Client: The target is bacterial D-aminoacyl-tRNA deacylase: MRVVLQRVSEASVLVDGEVVGAIGPGRGLLLFVGFTHGDGPDVLPRMADKILRLRIFADSAGKMNLSALDVGASLLVVSQFTLYADIRQGRRPSFTDALPPDPAALLFDAFVRELRSSGLTVSTGRFGAHMEVRLVNDGPVTLFLDDRELWPKGD

The starting minibinder is: SEEEKRERRIAVNNAALLVQEMVDPQLSKEEREEARKELDELNLTEEEADAAEENLEESYEYYSKDPGNERLRKSAEAMLKKFRAYREERRRR

A model of the two together, with the target as the first chain:
């Protein structure tokens, strides 16, 4: 499971010129989420907890001491299978490492449910659609999260 | 406990993935039957089975409203039908 996290002041997803999900203006996170073969639902609570508790929001002194939970951030969650692109061979990306759409959609929906259990506002894109994603990265703050790097086998 | 609640959510979500395998046309008959056996081995409570069915119903309703997602709509419909049939058969045991 991979996540690209961006701290945003606002973000939106458009499909065919219509807004299907949006957050802000305010304190928010944009999450691009992808799954690979062998991913199951056991990682979803761990990844959700990690994201929600990262201290990446400024306190009153301007220091990154507050979490999304502390500030009541809004979340925009967008499916992104291209996080598992293999670019090691030639110039054309391969996506054979990405989980197929049907199981990926189930894990994506389950991950959104995990995030929503926090009580934070969670909006989504449209799974499998061509999406236009608009965002204002506030920082900038951009993090790459990979469960196999965060929790190597046996963790 | 929070650990028990987490394990129940994981079991519910595993059930959905196993049902997806049971209806996957790219899997062999043997692979689909193995998924069914693994679903039995979860030993879902009726509450967990209700939650799994509700999640599948929500997925079907969501994709039914999205004209660009016909394949996921058909997949969600097949999963919902398969899981309902599985539950009825399990109650007869």
């Amino acid at each position: 499971m991979r996540v690209v996290l961006q701290r945003v002041s606002e973000a939106s997803v458009l499909v065919d010129g219509e807004v299907v999900g949006a957050i802000g203006p305010g304190r928010g996170l944009l999450l691009f989420v992808g799954f690979t073969h062998g991913d199951g639902p056991d990682v979803l609570p761990r990844m959700a907890d990690k994201i929600l508790r990262l201290r990446i929001f400024a306190d009153s002194a301007g220091k990154m001491n507050l979490s999304a939970l502390d500030v009541g951030a809004s979340l925009l969650v967008v499916s992104q299978f291209t996080l598992y692109a293999d670019i090691r061979q030639g110039r054309r990306p391969s996506f054979t490492d990405a989980l197929p759409p049907d199981p990926a959609a189930l894990l994506f929906d389950a991950f959104v449910r995990e995030l929503r259990s926090s009580g934070l506002t969670v909006s989504t894109g449209r799974f499998g659609a061509h999406m236009e994603v608009r965002l204002v990265n506030d920082g900038p703050v951009t993090l790459f999260l990979d469960d196999r790097e965060l929790w190597p086998k046996g963790d | 406990s929070e650990e028990e609640k987490r394990e129940r959510r994981i079991a519910v979500n595993n059930a959905a993935l196993l049902v997806q395998e049971m209806v996957d046309p790219q899997l062999s008959k043997e692979e689909r039957e193995e998924a069914r056996k693994e679903l039995d081995e979860l030993n879902l409570t009726e509450e967990e089975a209700d939650a799994a069915e509700e999640n599948l119903e929500e997925s079907y309703e969501y994709y039914s409203k999205d004209p660009g997602n016909e394949r996921l709509r058909k997949s969600a419909e097949a999963m919902l039908k398969k899981f309902r049939a599985y539950r009825e058969e399990r109650r007869r045991r």

Consultant: All structures and binding effects discussed here are predicted by computation, not measured in a laboratory.

Client: What happens with alanine in place of the binder's Leu17 and phenylalanine in place of its Leu72?

Consultant: Leu17 nestles among the target's Pro41, Pro103, Leu106 and Leu107, while Leu72 meets its Asp102 and Phe127. The mutant ranks far worse, with no reliable binding arrangement. Alanine probably underfills the hydrophobic patch, though phenylalanine could also crowd its neighbors.

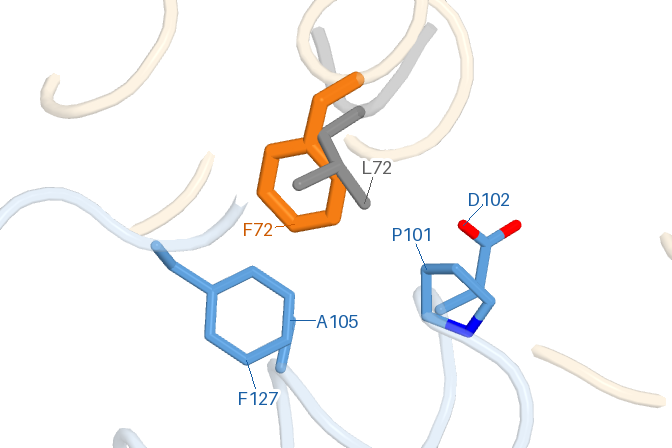
Phenylalanine in place of Leu72, overlaid on the earlier pose near Asp102 and Phe127, with the old side chain gray, the new orange and target residues blue. Throughout, dashed lines are the polar contacts of just the one model drawn; some don't hold up in repeat predictions, and the text doesn't count them.

Client: What about glutamine in place of Asn14 and serine in place of Asp24?

Consultant: Asn14 rests against the target's Pro41, and Asp24, in a binder loop, has no lasting partner. The modelled interface improves, making this mutant the parent sequence. Gln14 still meets Pro41 and Ser24 stays uninvolved, so the contacts don't explain the gain.

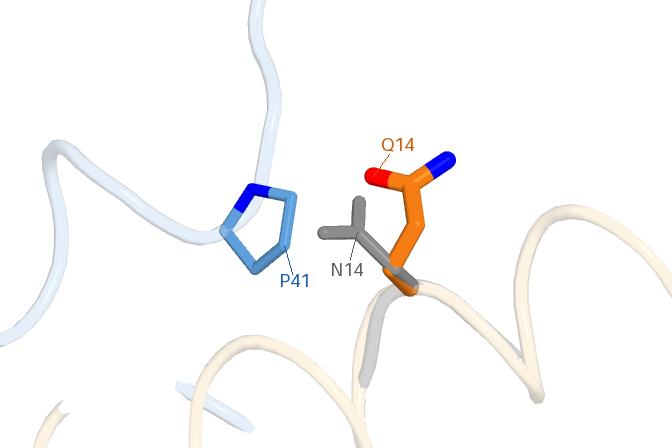
Glutamine in place of Asn14, beside the target's Pro41.

Client: And glutamate in place of Arg9, with asparagine in place of Ser75?

Consultant: Arg9 forms a salt bridge with the target's Glu114, while Ser75 only grazes its Asp102. This pair is predicted to be strongly deleterious, leaving the binder's placement uncertain. Glu9 would put like charges together, a plausible cause, although Asn75 may contribute.

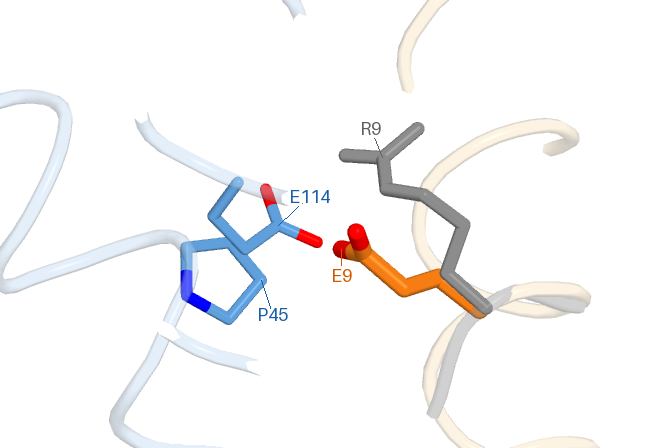
Glutamate in place of Arg9, overlaid on the earlier pose near the target's Pro45 and Glu114.

Client: How about glutamate in place of both Ala16 and Leu17, plus phenylalanine in place of Arg71?

Consultant: Ala16 touches the target's Leu106, Leu17 covers the hydrophobic patch, and Arg71 pairs with the target's Asp102. The mutant is far inferior by the score, and no dependable complex emerges. Burying carboxylates against nonpolar residues is costly, and phenylalanine cannot make a salt bridge, so all three are suspects.

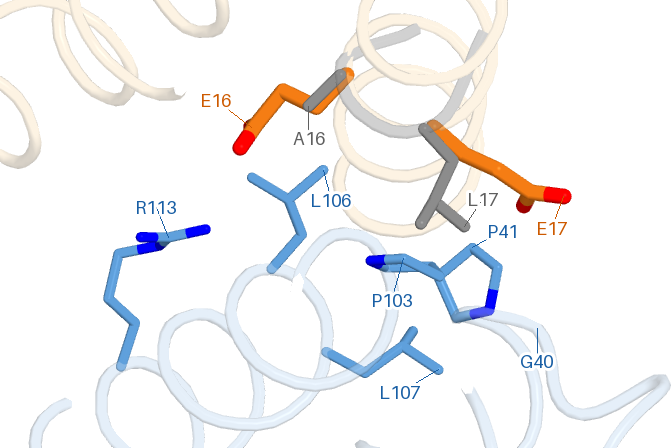
Glutamate in place of Ala16 and Leu17, overlaid on the earlier pose near the target's Pro41, Pro103, Leu106 and Leu107.

Client: What does tyrosine in place of Leu17 do alongside glutamine in place of Ser75?

Consultant: Leu17 lies among the target's prolines and leucines, and Ser75 brushes its Asp102. The modelled interface deteriorates sharply, with no trustworthy placement. Tyrosine's rigid ring may fit poorly where leucine sits, but glutamine also adds bulk.

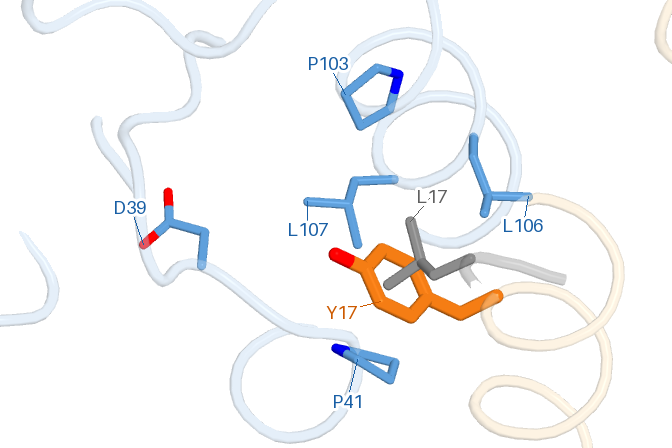
Tyrosine in place of Leu17, near the target's Pro41, Pro103, Leu106 and Leu107.

Client: Suppose we have histidine in place of Arg9 and methionine in place of Gln14?

Consultant: Arg9 lies against the target's Glu114 and pairs with its charge, while Gln14 touches Pro41. The mutant ranks much worse. Met14 keeps the proline contact, but His9 offers Glu114 only a hydrogen bond. Shorter and mostly uncharged, histidine may be a poor stand-in, though methionine's share is unknown.

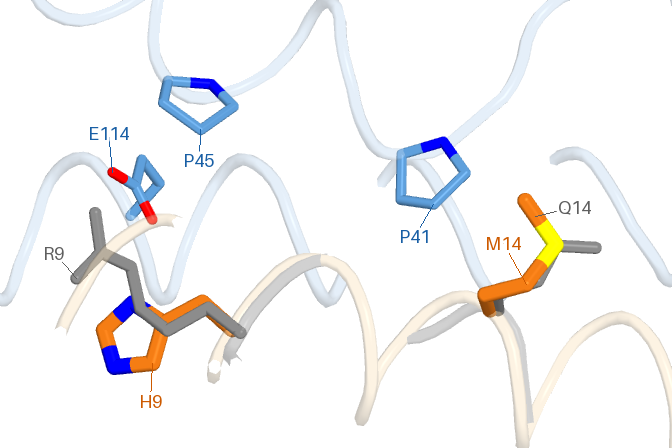
Histidine in place of Arg9 and methionine in place of Gln14, with the target's Pro41, Pro45 and Glu114.

Client: What of glutamine in place of Asn55, valine in place of Tyr62 and lysine in place of Tyr63?

Consultant: All lie in the binder's third helix. On the target, Asn55 contacts Arg113, Tyr62 hydrogen-bonds to the Gly125 backbone, and Tyr63 skims Ala105, Asp109 and Phe127. The combination is predicted to be highly deleterious, and its docking is unresolved. Valine cannot supply that hydrogen bond, and losing the aromatic rings might also unsettle the binder's fold.

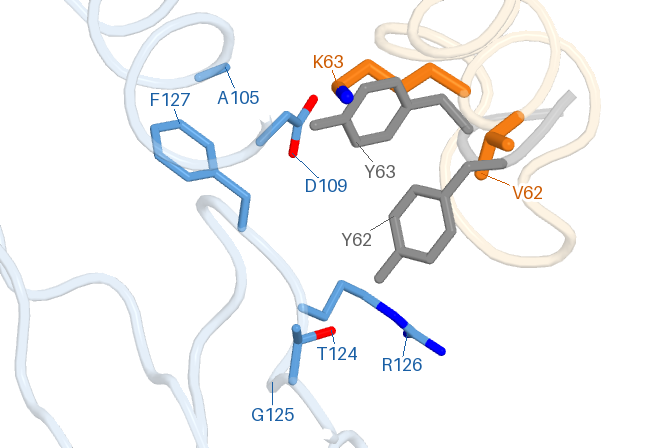
Valine in place of Tyr62 and lysine in place of Tyr63, overlaid on the earlier pose near the target's Asp109, Gly125 and Phe127.

Client: And proline in place of Ile10, with threonine in place of Gln14?

Consultant: Ile10 sits against the target's Pro41 and Asp42, and Gln14 shares Pro41. The modelled interface deteriorates greatly. Pro10 keeps both partners, but Thr14 scarcely reaches Pro41. The binder's Arg6 loses the target's Pro45, while its Ser59 gains a hydrogen bond to Asp109. Proline may distort the first helix, since it lacks a backbone amide hydrogen.

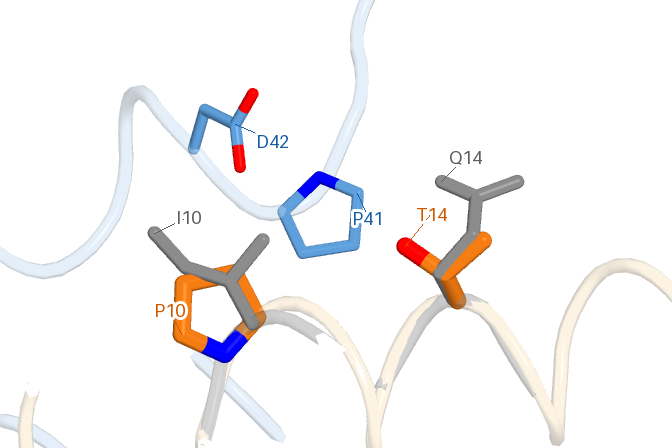
Proline in place of Ile10 and threonine in place of Gln14, beside the target's Pro41 and Asp42.

Client: How does the design fare with tyrosine in place of Arg6, glutamine in place of Asn69 and histidine in place of Arg71?

Consultant: Arg6 leans on the target's Pro45, Asn69 lightly touches Arg126 and Phe127, and Arg71 makes the Asp102 salt bridge. The mutant is inferior by the score. Tyr6 keeps Pro45 and hydrogen-bonds to the Asp42 backbone, while Gln69 meets Arg126 and bonds to the Phe127 backbone. However, His71 holds Asp102 by only a hydrogen bond, Ile10 leaves Pro41, and Leu72 leaves Phe127. Those losses may outweigh the gains.

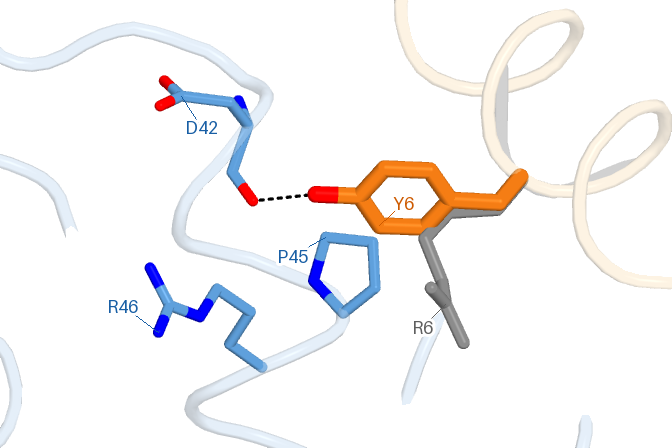
Tyrosine in place of Arg6, near the target's Asp42, Pro45 and Arg46.

Client: What about leucine in place of Asn13 and phenylalanine in place of Leu17?

Consultant: Asn13 touches the target's Pro41 and Ala110 and hydrogen-bonds to Arg113, while Leu17 fills the adjacent patch. This mutant ranks far worse. Leu13 retains only Pro41, Phe17 misses Pro103, and Arg9 and Ile10 lose packing against Glu114 and Pro41, respectively. The binder's third helix gains contacts with Asp109 and Arg113, but these apparently cannot offset a less snug first helix.

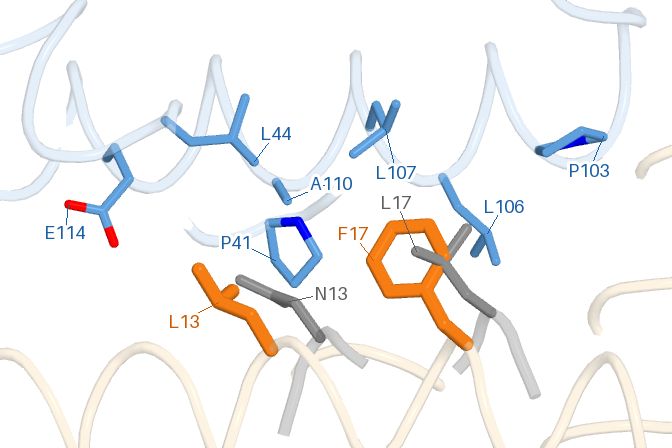
Leucine in place of Asn13 and phenylalanine in place of Leu17, near the target's Pro41, Pro103, Leu106, Leu107 and Ala110.

Client: And tyrosine in place of Ala16, with serine in place of Gln20?

Consultant: Both original residues contact the target's Leu106, and Gln20 also reaches Asp102. The prediction is strongly deleterious, without a credible bound position. Tyrosine may be too large for alanine's space, or serine too short to cover for glutamine.

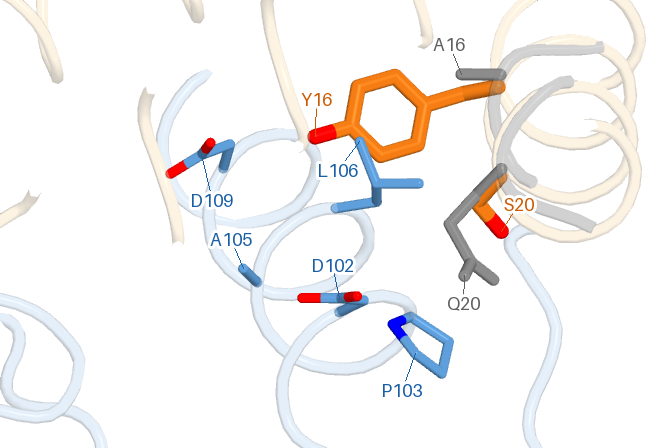
Tyrosine in place of Ala16 and serine in place of Gln20, overlaid on the earlier pose near the target's Asp102 and Leu106.

Client: What comes of methionine in place of Ala16 and isoleucine in place of Tyr63?

Consultant: Ala16 abuts the target's Leu106, while Tyr63 has glancing contact with Ala105, Asp109 and Phe127. The mutant is much inferior by the score and finds no convincing placement. Glutamate, tyrosine and methionine at position 16 all accompany large setbacks, suggesting limited room, though none comes alone.

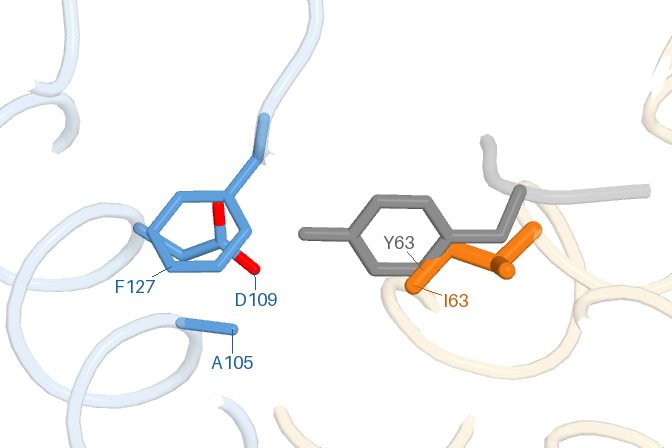
Isoleucine in place of Tyr63, overlaid on the earlier pose near the target's Ala105, Asp109 and Phe127.

Client: How about valine in place of Arg6, tyrosine in place of Ser59 and isoleucine in place of Met79?

Consultant: On the target, Arg6 contacts Pro45, Ser59 just reaches Asp109, and Met79 rests on Leu106. The combination is predicted to be beneficial and becomes the parent sequence. Val6 keeps Pro45, and Tyr59 spreads across Ala105, Leu106 and Asp109. Ile79 only brushes Leu106, and Arg9 loses packing against Glu114 but keeps the salt bridge. Tyrosine's broader coverage is an appealing explanation, though its effect isn't isolated.

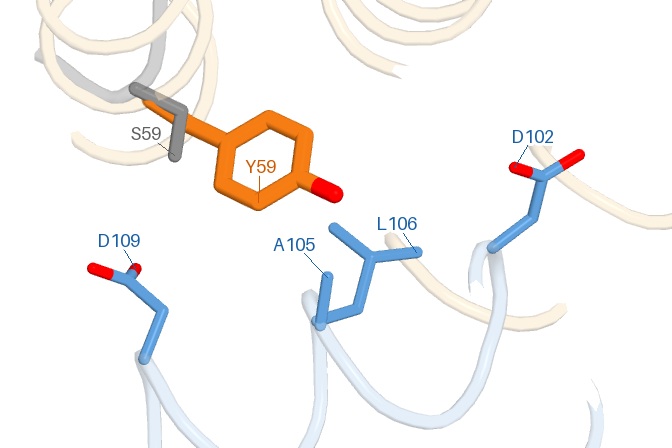
Tyrosine in place of Ser59, near the target's Asp102, Ala105, Leu106 and Asp109.

Client: What happens with lysine in place of Ile10 and arginine in place of Tyr59?

Consultant: Ile10 now contacts the target's Pro41, Asp42 and Pro45, while Tyr59 covers Ala105, Leu106 and Asp109. The modelled interface deteriorates severely, and the binder's position is uncertain. Despite the nearby aspartates, these sites may need nonpolar surface more than positive charge.

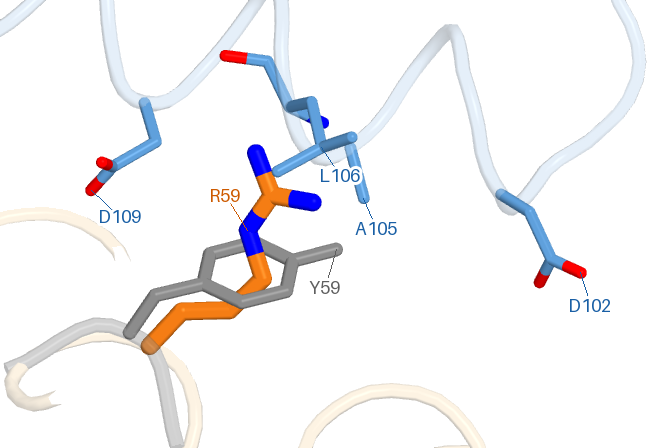
Arginine in place of Tyr59, overlaid on the earlier pose near the target's Ala105, Leu106 and Asp109.

Client: And isoleucine in place of Leu17, with alanine in place of Gln20?

Consultant: Leu17 spans the target's Pro41, Pro103, Leu106 and Leu107, and Gln20 meets Asp102 and Leu106. The mutant ranks worse. Ile17 keeps the leucines but misses the prolines, while Ala20 loses Asp102 and hardly reaches Leu106. Isoleucine branches closer to the backbone, so shape probably matters here as well as hydrophobicity.

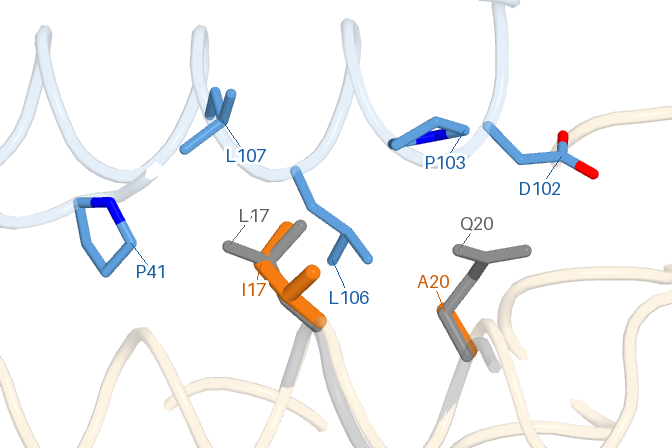
Isoleucine in place of Leu17 and alanine in place of Gln20, with the target's Pro41, Asp102, Pro103, Leu106 and Leu107.

Client: What of lysine in place of Glu21 and asparagine in place of Asp66?

Consultant: Glu21 has no consistent target partner, while Asp66 lies against the target's Arg126. By the score, the mutant is far inferior. The binder shifts, neither new residue holds a steady contact, and its Asn69 loses a hydrogen bond to the Phe127 backbone. Removing the negative charge beside Arg126 may release this loop, although the charge reversal at position 21 could also matter.

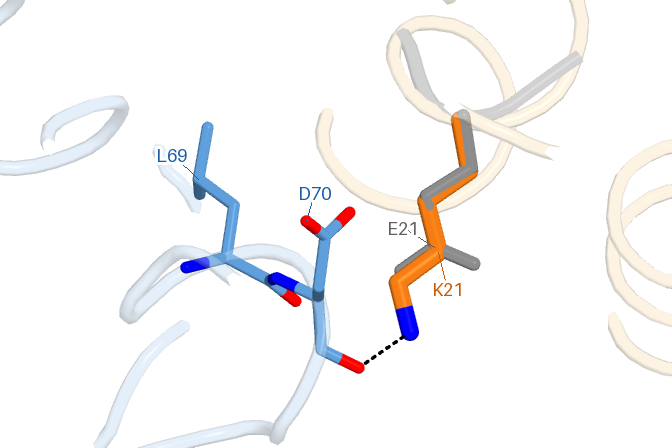
Lysine in place of Glu21, with the old binder overlaid on the new pose near the target's Leu69 and Asp70.

Client: How about lysine in place of Ile10, isoleucine in place of Leu17 and methionine in place of Val23?

Consultant: Ile10 and Leu17 both bear on the target's Pro41 and the residues around it, whereas Val23 has no stable contact. These substitutions are predicted to be very deleterious, yielding no reliable complex. Lys10 and Ile17 may together weaken the hold around Pro41, but Met23 cannot be cleared.

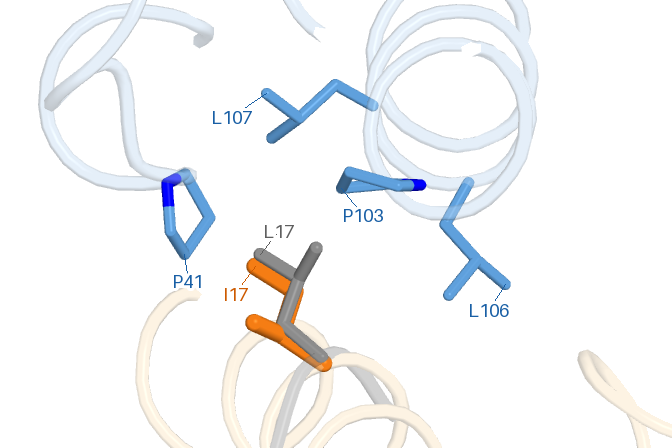
Isoleucine in place of Leu17, overlaid on the earlier pose near the target's Pro41, Pro103, Leu106 and Leu107.

Client: And isoleucine in place of Leu17, with arginine in place of Tyr59?

Consultant: Leu17 and Tyr59 both contact the target's Leu106, from different binder helices. The mutant ranks far worse and has no dependable placement. Ile17 still allows a defined complex when paired with Ala20, so Arg59 may deepen the damage by disturbing the packing around Leu106.

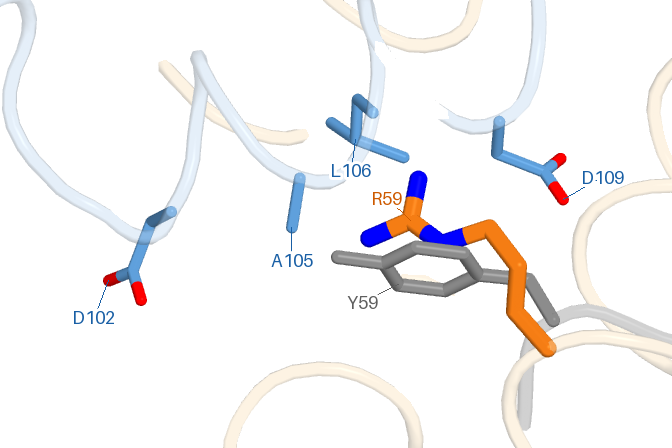
Arginine in place of Tyr59, overlaid on the earlier pose beside the target's Asp102, Ala105, Leu106 and Asp109.

Client: Which design is best overall?

Consultant: The current parent sequence, which carries Val6, Gln14, Ser24, Tyr59 and Ile79. It ranks better than the start, and its interface is confidently predicted.

Its sequence is: SEEEKVERRIAVNQAALLVQEMVSPQLSKEEREEARKELDELNLTEEEADAAEENLEEYYEYYSKDPGNERLRKSAEAILKKFRAYREERRRR

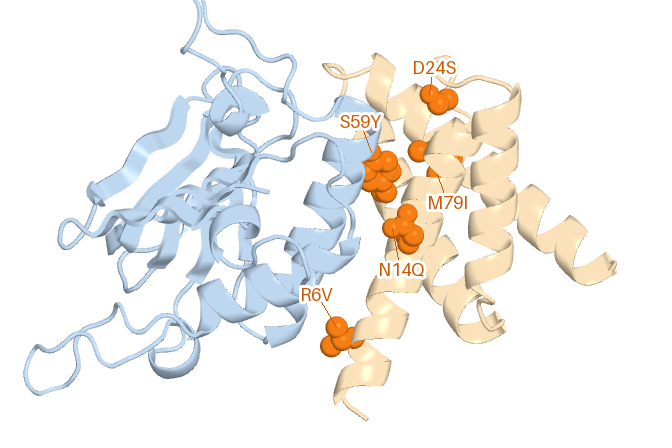
The whole final complex, with the target pale blue, the binder pale orange and side chains that differ from the start as orange spheres.

Client: What does this target want from a binder?

Consultant: Substitutions always come in groups here, so individual preferences are inferences. The predictions favor a well-fitted nonpolar center: the binder's Leu17 among the target's Pro41, Pro103, Leu106 and Leu107, Ile10 and Val6 toward Pro45, Tyr59 across Ala105 and Leu106, and Leu72 against Phe127. Position 16 seems best kept small, with glutamines at 14 and 20 reaching Pro41 and Leu106.

Around that center, they favor matched polar partners: the binder's Arg9 with the target's Glu114, Arg71 with Asp102, Asp66 with Arg126, Asn13 with Arg113, and Asn69 with the Phe127 backbone. They disfavor charges at binder positions 10, 17 and 59, reshaping Leu17, proline within the first helix, stripping the rings from Tyr62 and Tyr63, and giving up the salt bridges.